Q: Which surface of the target does this binder cover?

A: A mostly helical face of an HMA domain-containing protein from Pasteurellaceae, where leucines and a tyrosine lie between a pair of cysteines and several charged side chains. Every structure and binding effect discussed here is computed rather than measured.

Q: Here is the target: MKKLTTALLLSLFTFSIAQAEETKQVMLKVNEMNCQLCAYLVNKELRNIDGVISTKASIKDRTVTVVEDPKVSDEQLINAIHKLEYTAEVVK

And the starting design, an 86-residue minibinder: SFTMMLRRNRPELERHFVRRFPGMSDEMEDAVQRVMEEVPDRIEREVPARMSRRQERRVMRRIEREVFERAARVMRRDYGYEPLPP

In silico complex, binder last:
């Protein structure tokens, strides 16, 4: 009983926190991201942006998914990728 | 900066890696990605924010050595794979 109650509360708590903090998700296509070091560099530049919560790169798809505070603009993400001299575009 | 140093040296590092670790499976490549995410971040915390070109060369050699050594250990231990010599 206590374990089930705790698990249920944790599930509800985490769900509520996600909604209360208002995050958004943006996916970028980065054509140059075709190797492990490339993915590392992209993740690192994006994570330096204030308000970026997490990044997940896919070398296979050449995409990076960013979870972020609503205050973060697409332009900030694109500019961070441009610092690497890579290209970036937002994917629906 | 540390990120720009890595970017400048990426092609050489990648060429050296492919030479040492030919023919890896997808599973082995995923394991290397985890090494590539861990080692450079640790080393960045241990080096000055501003580095001379000589310091950058030393740091890059250290990154290559530690990445390749750890990748080799993972490949041998978990996949029975022997990298080619340096």
């Amino acid at each position: 009983m206590k374990k089930l109650t705790t698990a249920l509360l944790l599930s509800l708590f985490t769900f509520s926190i996600a909604q209360a903090e208002e995050t958004k998700q943006v996916m970028l296509k980065v054509n140059e991201m075709n190797c492990q070091l490339c993915a590392y560099l992209v993740n690192k530049e994006l994570r330096n942006i204030d308000g970026v919560i997490s990044t997940k790169a896919s070398i296979k798809d050449r995409t990076v998914t960013v979870v972020e505070d609503p205050k973060v603009s697409d332009e900030q993400l694109i500019n961070a990728i441009h610092k690497l001299e890579y290209t970036a575009e937002v994917v629906k | 900066s540390f990120t720009m140093m890595l970017r400048r040296n990426r092609p050489e590092l990648e060429r050296h890696f492919v030479r040492r670790f030919p023919g890896m499976s997808d599973e082995m490549e995923d394991a290397v990605q985890r090494v590539m995410e861990e080692v450079p971040d640790r080393i960045e915390r241990e080096v000055p924010a501003r580095m001379s070109r000589r310091q950058e060369r030393r740091v890059m050699r250290r990154i290559e050595r530690e990445v390749f050594e750890r990748a080799a250990r993972v490949m041998r231990r978990d996949y029975g794979y022997e990298p080619l010599p340096p």

How do they meet?

A: On the binder's first helix, Leu6 rests against target Tyr40 and Leu41, Arg7 reaches target Leu84 and Glu85, and Arg10 and Glu14 lie by target Cys35. The second helix covers target Gln36, Leu37, Tyr40 and Lys44. Each round makes swaps in the template, the best design so far, and is judged against it.

Q: Does the E44Y variant bind more tightly or more loosely than the template?

A: More loosely, by prediction, so it is set aside. Binder Glu44, on the second helix, forms a salt bridge with target Lys44. The tyrosine variant has no reliable pose, leaving it unclear whether charge or bulk matters.

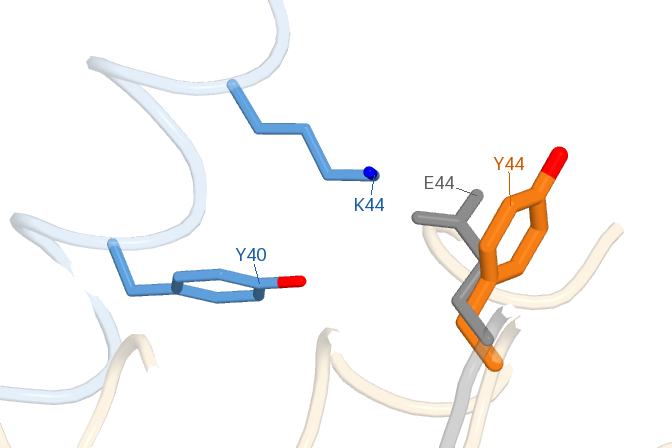
E44Y beside target Tyr40 and Lys44, with the old side chain gray, the new one orange and target residues blue. Throughout, dashed lines are the polar contacts of just the one model drawn; some don't hold up in repeat predictions, and the text doesn't count them.

Q: Does E14F+Q33Y+E37Y weaken binding?

A: Yes, it is predicted to. Binder Glu14 lies against target Cys35, while Gln33 and Glu37 on the second helix only graze the target. Three aromatic rings may crowd the interface, but the variant cannot be placed confidently, and no single swap can be blamed.

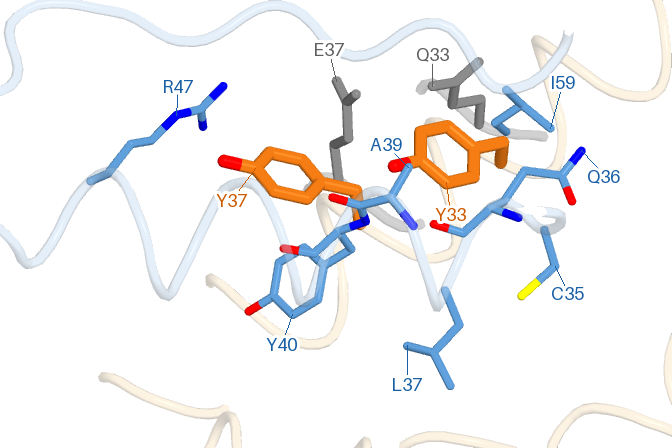
Q33Y and E37Y laid onto the earlier design's pose, near target Gln36, Ala39, Tyr40 and Arg47.

Q: If the binder carried D41R, would binding get stronger?

A: No, it would be expected to weaken. Binder Asp41 hydrogen-bonds to target Tyr40 and pairs with target Lys44. Arginine puts a positive charge near that lysine, so repulsion is plausible, though there is no dependable pose to show it.

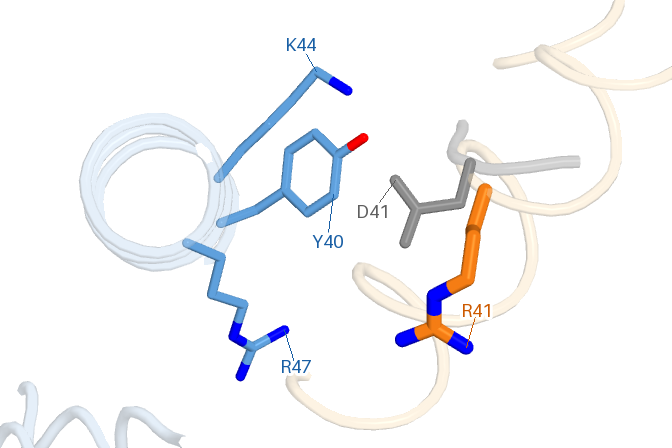
D41R with target Tyr40, Lys44 and Arg47.

Q: Is binding tighter or looser with R7I?

A: Neither; predicted binding is about the same, and the template stays. Binder Arg7 hydrogen-bonds to the backbone of target Leu84 and forms a salt bridge with target Glu85. Isoleucine instead nestles against target Leu41 and Leu84, apparently an even trade of polar bonds for hydrophobic contact.

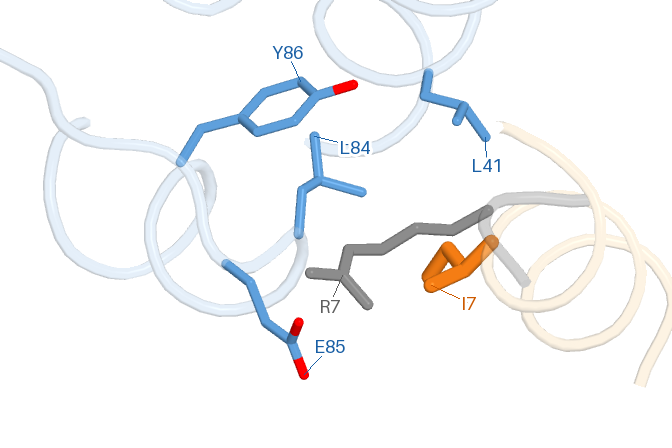
R7I with target Leu41, Leu84, Glu85 and Tyr86.

Q: Does R10A weaken binding?

A: No, it greatly strengthens predicted binding, and this variant becomes the template. Binder Arg10 presses against target Cys35, Leu37 and Cys38, whereas alanine touches only Leu37. A long, charged side chain is probably costly to bury in this largely nonpolar spot, where a methyl group fits easily.

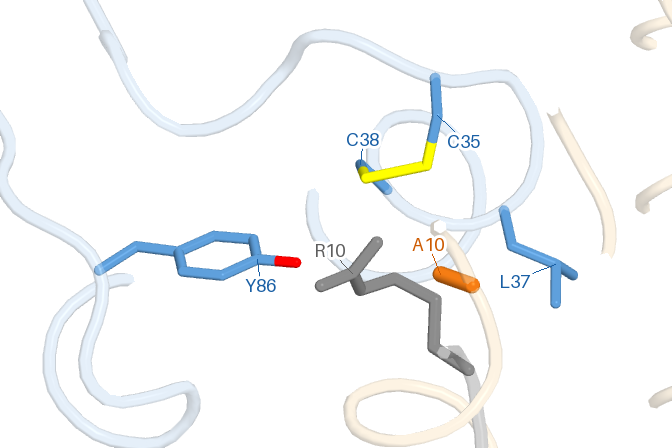
R10A with target Cys35, Leu37, Cys38 and Tyr86.

Q: Would M4Q+L6K+E37D make binding stronger?

A: No, modelled binding becomes far weaker, with no trustworthy pose. Binder Met4 is peripheral, but Leu6 sits among target Leu37, Tyr40 and Leu41, and binder Glu37 now pairs with target Arg47. Lysine in that hydrophobic patch and aspartate's shorter reach are both suspects.

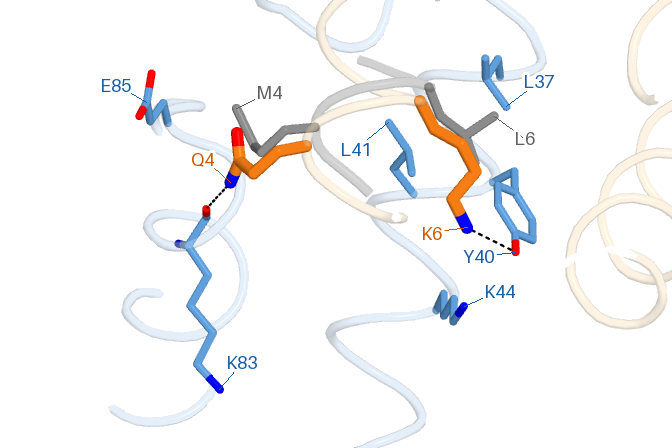
L6K and M4Q with target Leu37, Tyr40, Leu41, Lys83 and Glu85.

Q: Does E29Q tighten or loosen the hold?

A: Neither, in the prediction, so it is not kept. Binder Glu29, on the second helix, skims target Gln36, and glutamine skims Gln36 and Ile59. Charge seems to matter little with so slight a contact.

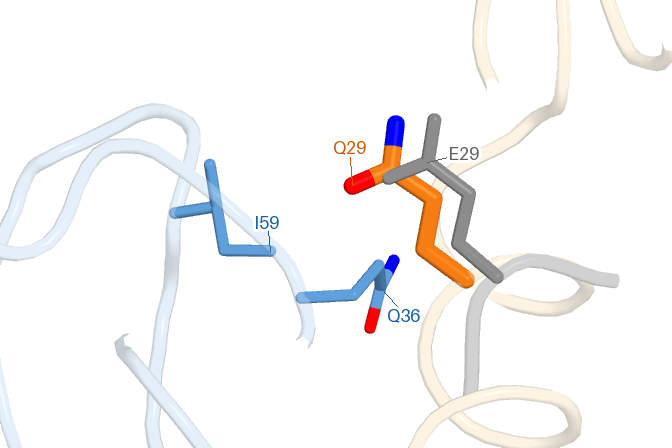
E29Q with target Gln36 and Ile59.

Q: Does T3W+D41L weaken binding?

A: Yes, computed binding falls sharply. Binder Thr3, early in the first helix, only brushes target Leu41, Glu45 and Leu84. Tryptophan adds bulk there, while leucine cannot reproduce binder Asp41's polar bonds to target Tyr40 and Lys44. Either could hurt, and the pose is too uncertain to say.

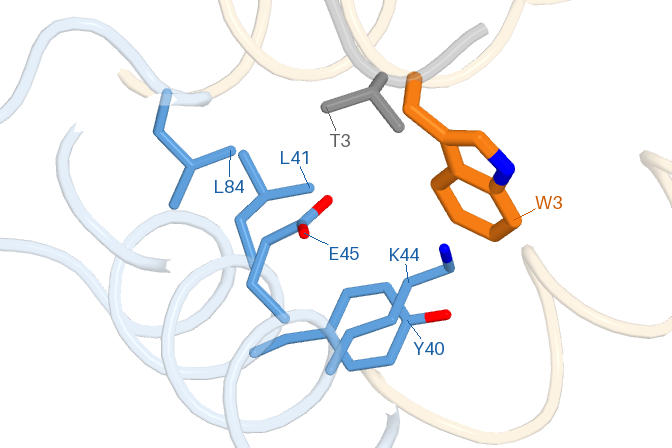
T3W with target Leu41, Lys44, Glu45 and Leu84.

Q: With T3Y+E37Y, would binding get stronger?

A: No, it is predicted to weaken. Binder Tyr3 gains contact with target Leu41 and Lys44, and binder Tyr37 lies against target Tyr40 and hydrogen-bonds to Asn43. However, the salt bridges from binder Glu37 to target Arg47 and binder Glu44 to target Lys44 disappear. The new contacts apparently do not compensate.

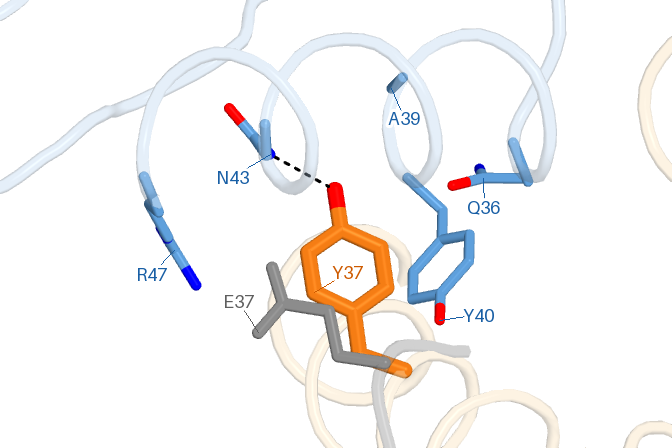
E37Y with target Tyr40, Asn43 and Arg47.

Q: Does L13F+P40I bind more tightly or more loosely?

A: More tightly, by prediction, and both swaps enter the template. Binder Phe13 settles onto target Leu37, which leucine hardly reaches. Binder Ile40 meets target Tyr40 as proline does, but may steady the second helix, since proline lacks the backbone hydrogen that helices use for bonding. Binder Phe17 and Gln33 also gain contacts with target Gln36. The credit cannot be divided between the swaps.

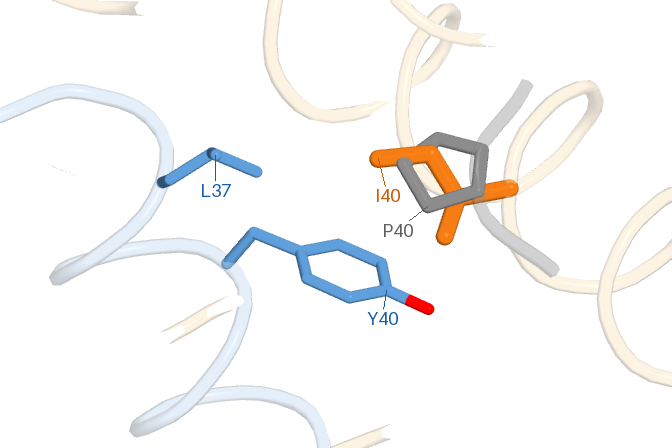
P40I with target Leu37 and Tyr40.

Q: Does T3H+D30W+Q33L weaken binding?

A: No, modelled binding looks unaffected, and the template stands. Binder His3 adds a hydrogen bond to target Glu45. Binder Trp30 leans on target Lys56 in place of a salt bridge, and binder Leu33 touches target Ala39 and Tyr40 without glutamine's hydrogen bonds. Gains and losses may cancel.

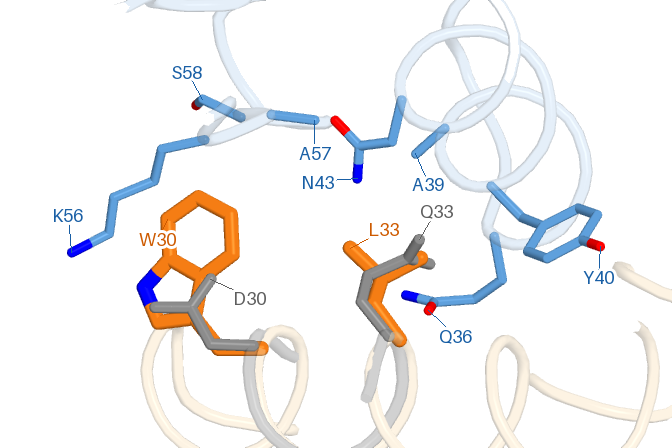
Q33L and D30W with target Gln36, Ala39, Tyr40 and Lys56.

Q: Would T3W+E14Y strengthen binding?

A: No, it would be expected to weaken greatly. Binder Trp3 meets target Leu41. Binder Tyr14 covers target Cys35 and Gln36 but loses glutamate's hydrogen bond to the Gln36 backbone, and binder Gln33 and Glu44 lose contacts too. The rings may shift the binder's seating. Both Trp3 variants fare very poorly, though neither isolates that swap.

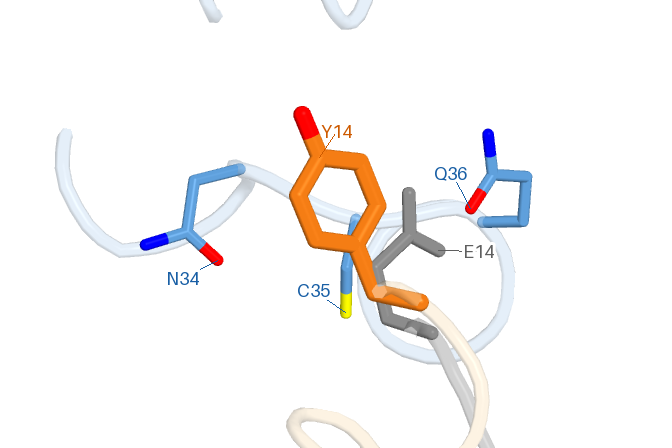
E14Y with target Asn34, Cys35 and Gln36.

Q: Is the E44N variant tighter or looser?

A: Neither; it is predicted to bind about as well and is not kept. Binder Asn44 gives up the salt bridge to target Lys44 and makes no lasting contact. That bridge therefore looks dispensable, suggesting that the trouble with E44Y lies in the tyrosine itself.

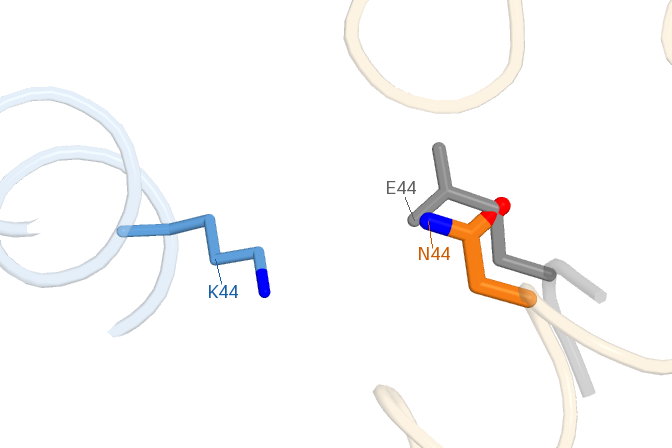
E44N with target Lys44.

Q: Does S1G+D30E weaken binding?

A: No, computed binding holds level, so the template is unchanged. The binder's first residue has no steady hold on the target in either form. Binder Glu30 keeps aspartate's salt bridge to target Lys56, so either acid seems to serve.

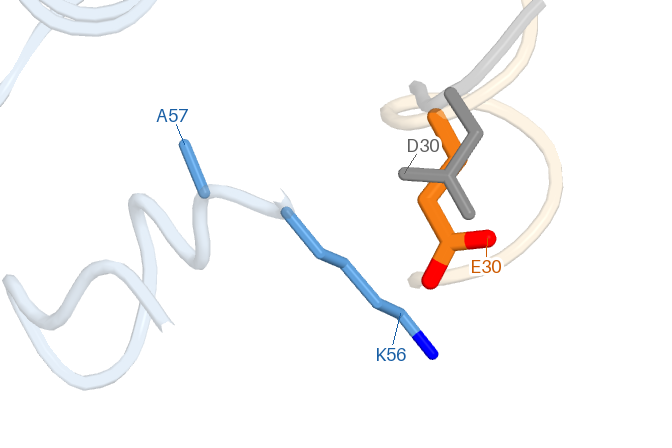
D30E with target Lys56 and Ala57.

Q: If the binder carried M4F+L6N, would it bind more strongly?

A: No, the prediction is weaker binding. Binder Asn6 leaves leucine's place on target Tyr40 and Leu41 for Tyr86 and the Leu84 backbone, where binder Arg7 loses its hydrogen bond. Binder Phe4 finds no stable contact, while Met5 moves onto target Leu37 and Leu41. This suggests the first helix shifts when it loses a hydrophobic anchor.

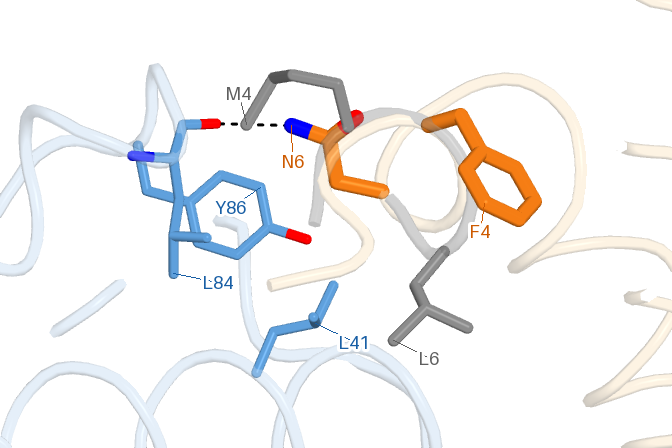
L6N and M4F, with the old binder laid onto the new pose, near target Leu41, Leu84 and Tyr86.

Q: Does R7V+E14D+L84A bind more tightly or more loosely?

A: More tightly, as modelled, and all three swaps join the template. Binder Val7 gives up arginine's polar bonds and only grazes target Leu41 and Leu84. Binder Asp14 stays against target Cys35, and the binder's own residue 84, in a loop, makes no steady contact before or after. Binder Met4 gains contact with target Glu85, and binder Glu29 with target Gln36. Smaller side chains may ease the fit, but the contacts do not clearly explain the gain.

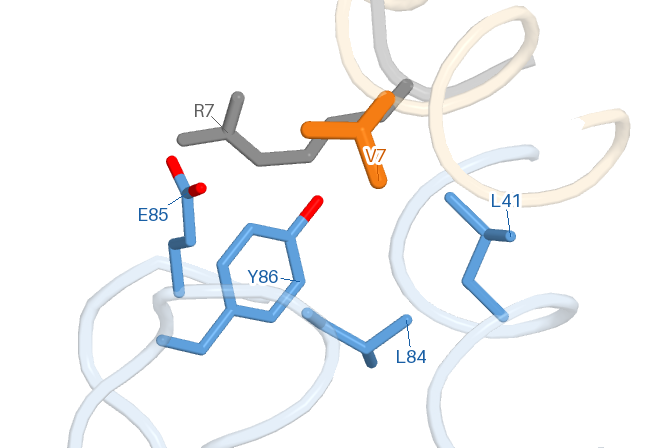
R7V with target Leu41, Leu84, Glu85 and Tyr86.

Q: Does A10E+D14M+I40L weaken binding?

A: Yes, by a large predicted margin. Binder Glu10 reaches target Cys35, Leu37 and Cys38, binder Met14 touches target Cys35 and Leu37, and binder Leu40 stays on target Tyr40. Binder Met4, Phe17 and Glu29 lose contacts. Like arginine, glutamate at position 10 pushes a charge against the cysteines, a likely cost, although the other swaps may contribute.

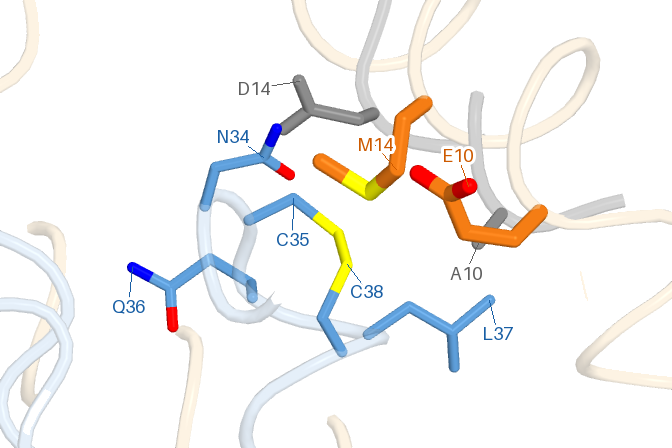
A10E and D14M with target Cys35, Leu37 and Cys38.

Q: Would Q33N make binding stronger?

A: No, predicted binding stays about the same, and glutamine remains. Binder Gln33 hydrogen-bonds to target Gln36, Asn43 and the Tyr40 backbone, while the shorter asparagine keeps only the Asn43 bond. The backbone of binder Glu29 picks up a bond to target Gln36, perhaps offsetting the loss.

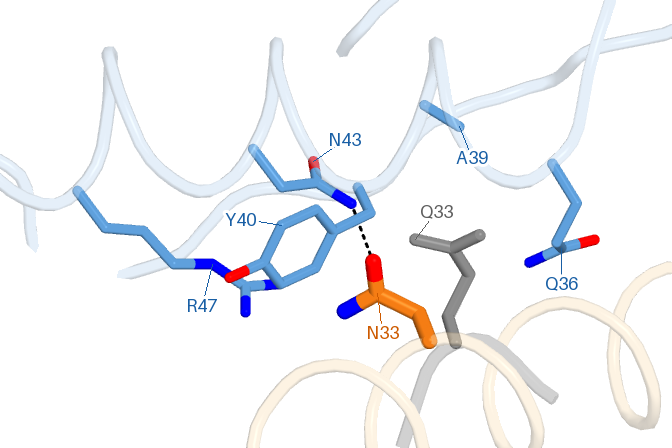
Q33N with target Gln36, Ala39, Tyr40 and Asn43.

Q: Which design comes out best overall?

A: The one carrying R7V+R10A+L13F+E14D+P40I+L84A. It is predicted to bind far better than the start, with a confidently modelled interface.

Its sequence is: SFTMMLVRNAPEFDRHFVRRFPGMSDEMEDAVQRVMEEVIDRIEREVPARMSRRQERRVMRRIEREVFERAARVMRRDYGYEPAPP

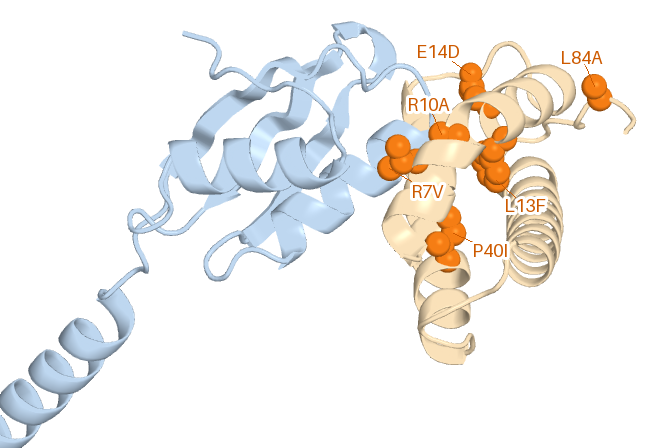
The whole final complex, with the target pale blue, the binder pale orange and side chains that differ from the start as orange spheres.

Q: What does this target want from a binder?

A: The predictions favor hydrophobic cover for target Leu37, Tyr40 and Leu41, supplied by binder Leu6, Ala10, Phe13, Met36 and Ile40. The clearest preference is for a small, uncharged residue at binder position 10. Valine at 7 and aspartate at 14 are favored too, though only as part of a combined change.

Around that core, the favored design keeps binder Asp30 by target Lys56, binder Glu37 by target Arg47, and binder Asp41 by target Tyr40. Binder positions 29, 33 and 44 tolerate modest polar replacements.

The predictions argue against long, charged residues at binder position 10, arginine at 41 and tyrosine at 44. Less certainly, because those swaps come in groups, they disfavor polar residues at 6 and large aromatic rings at 3, 14 and 37, even where the rings add contacts.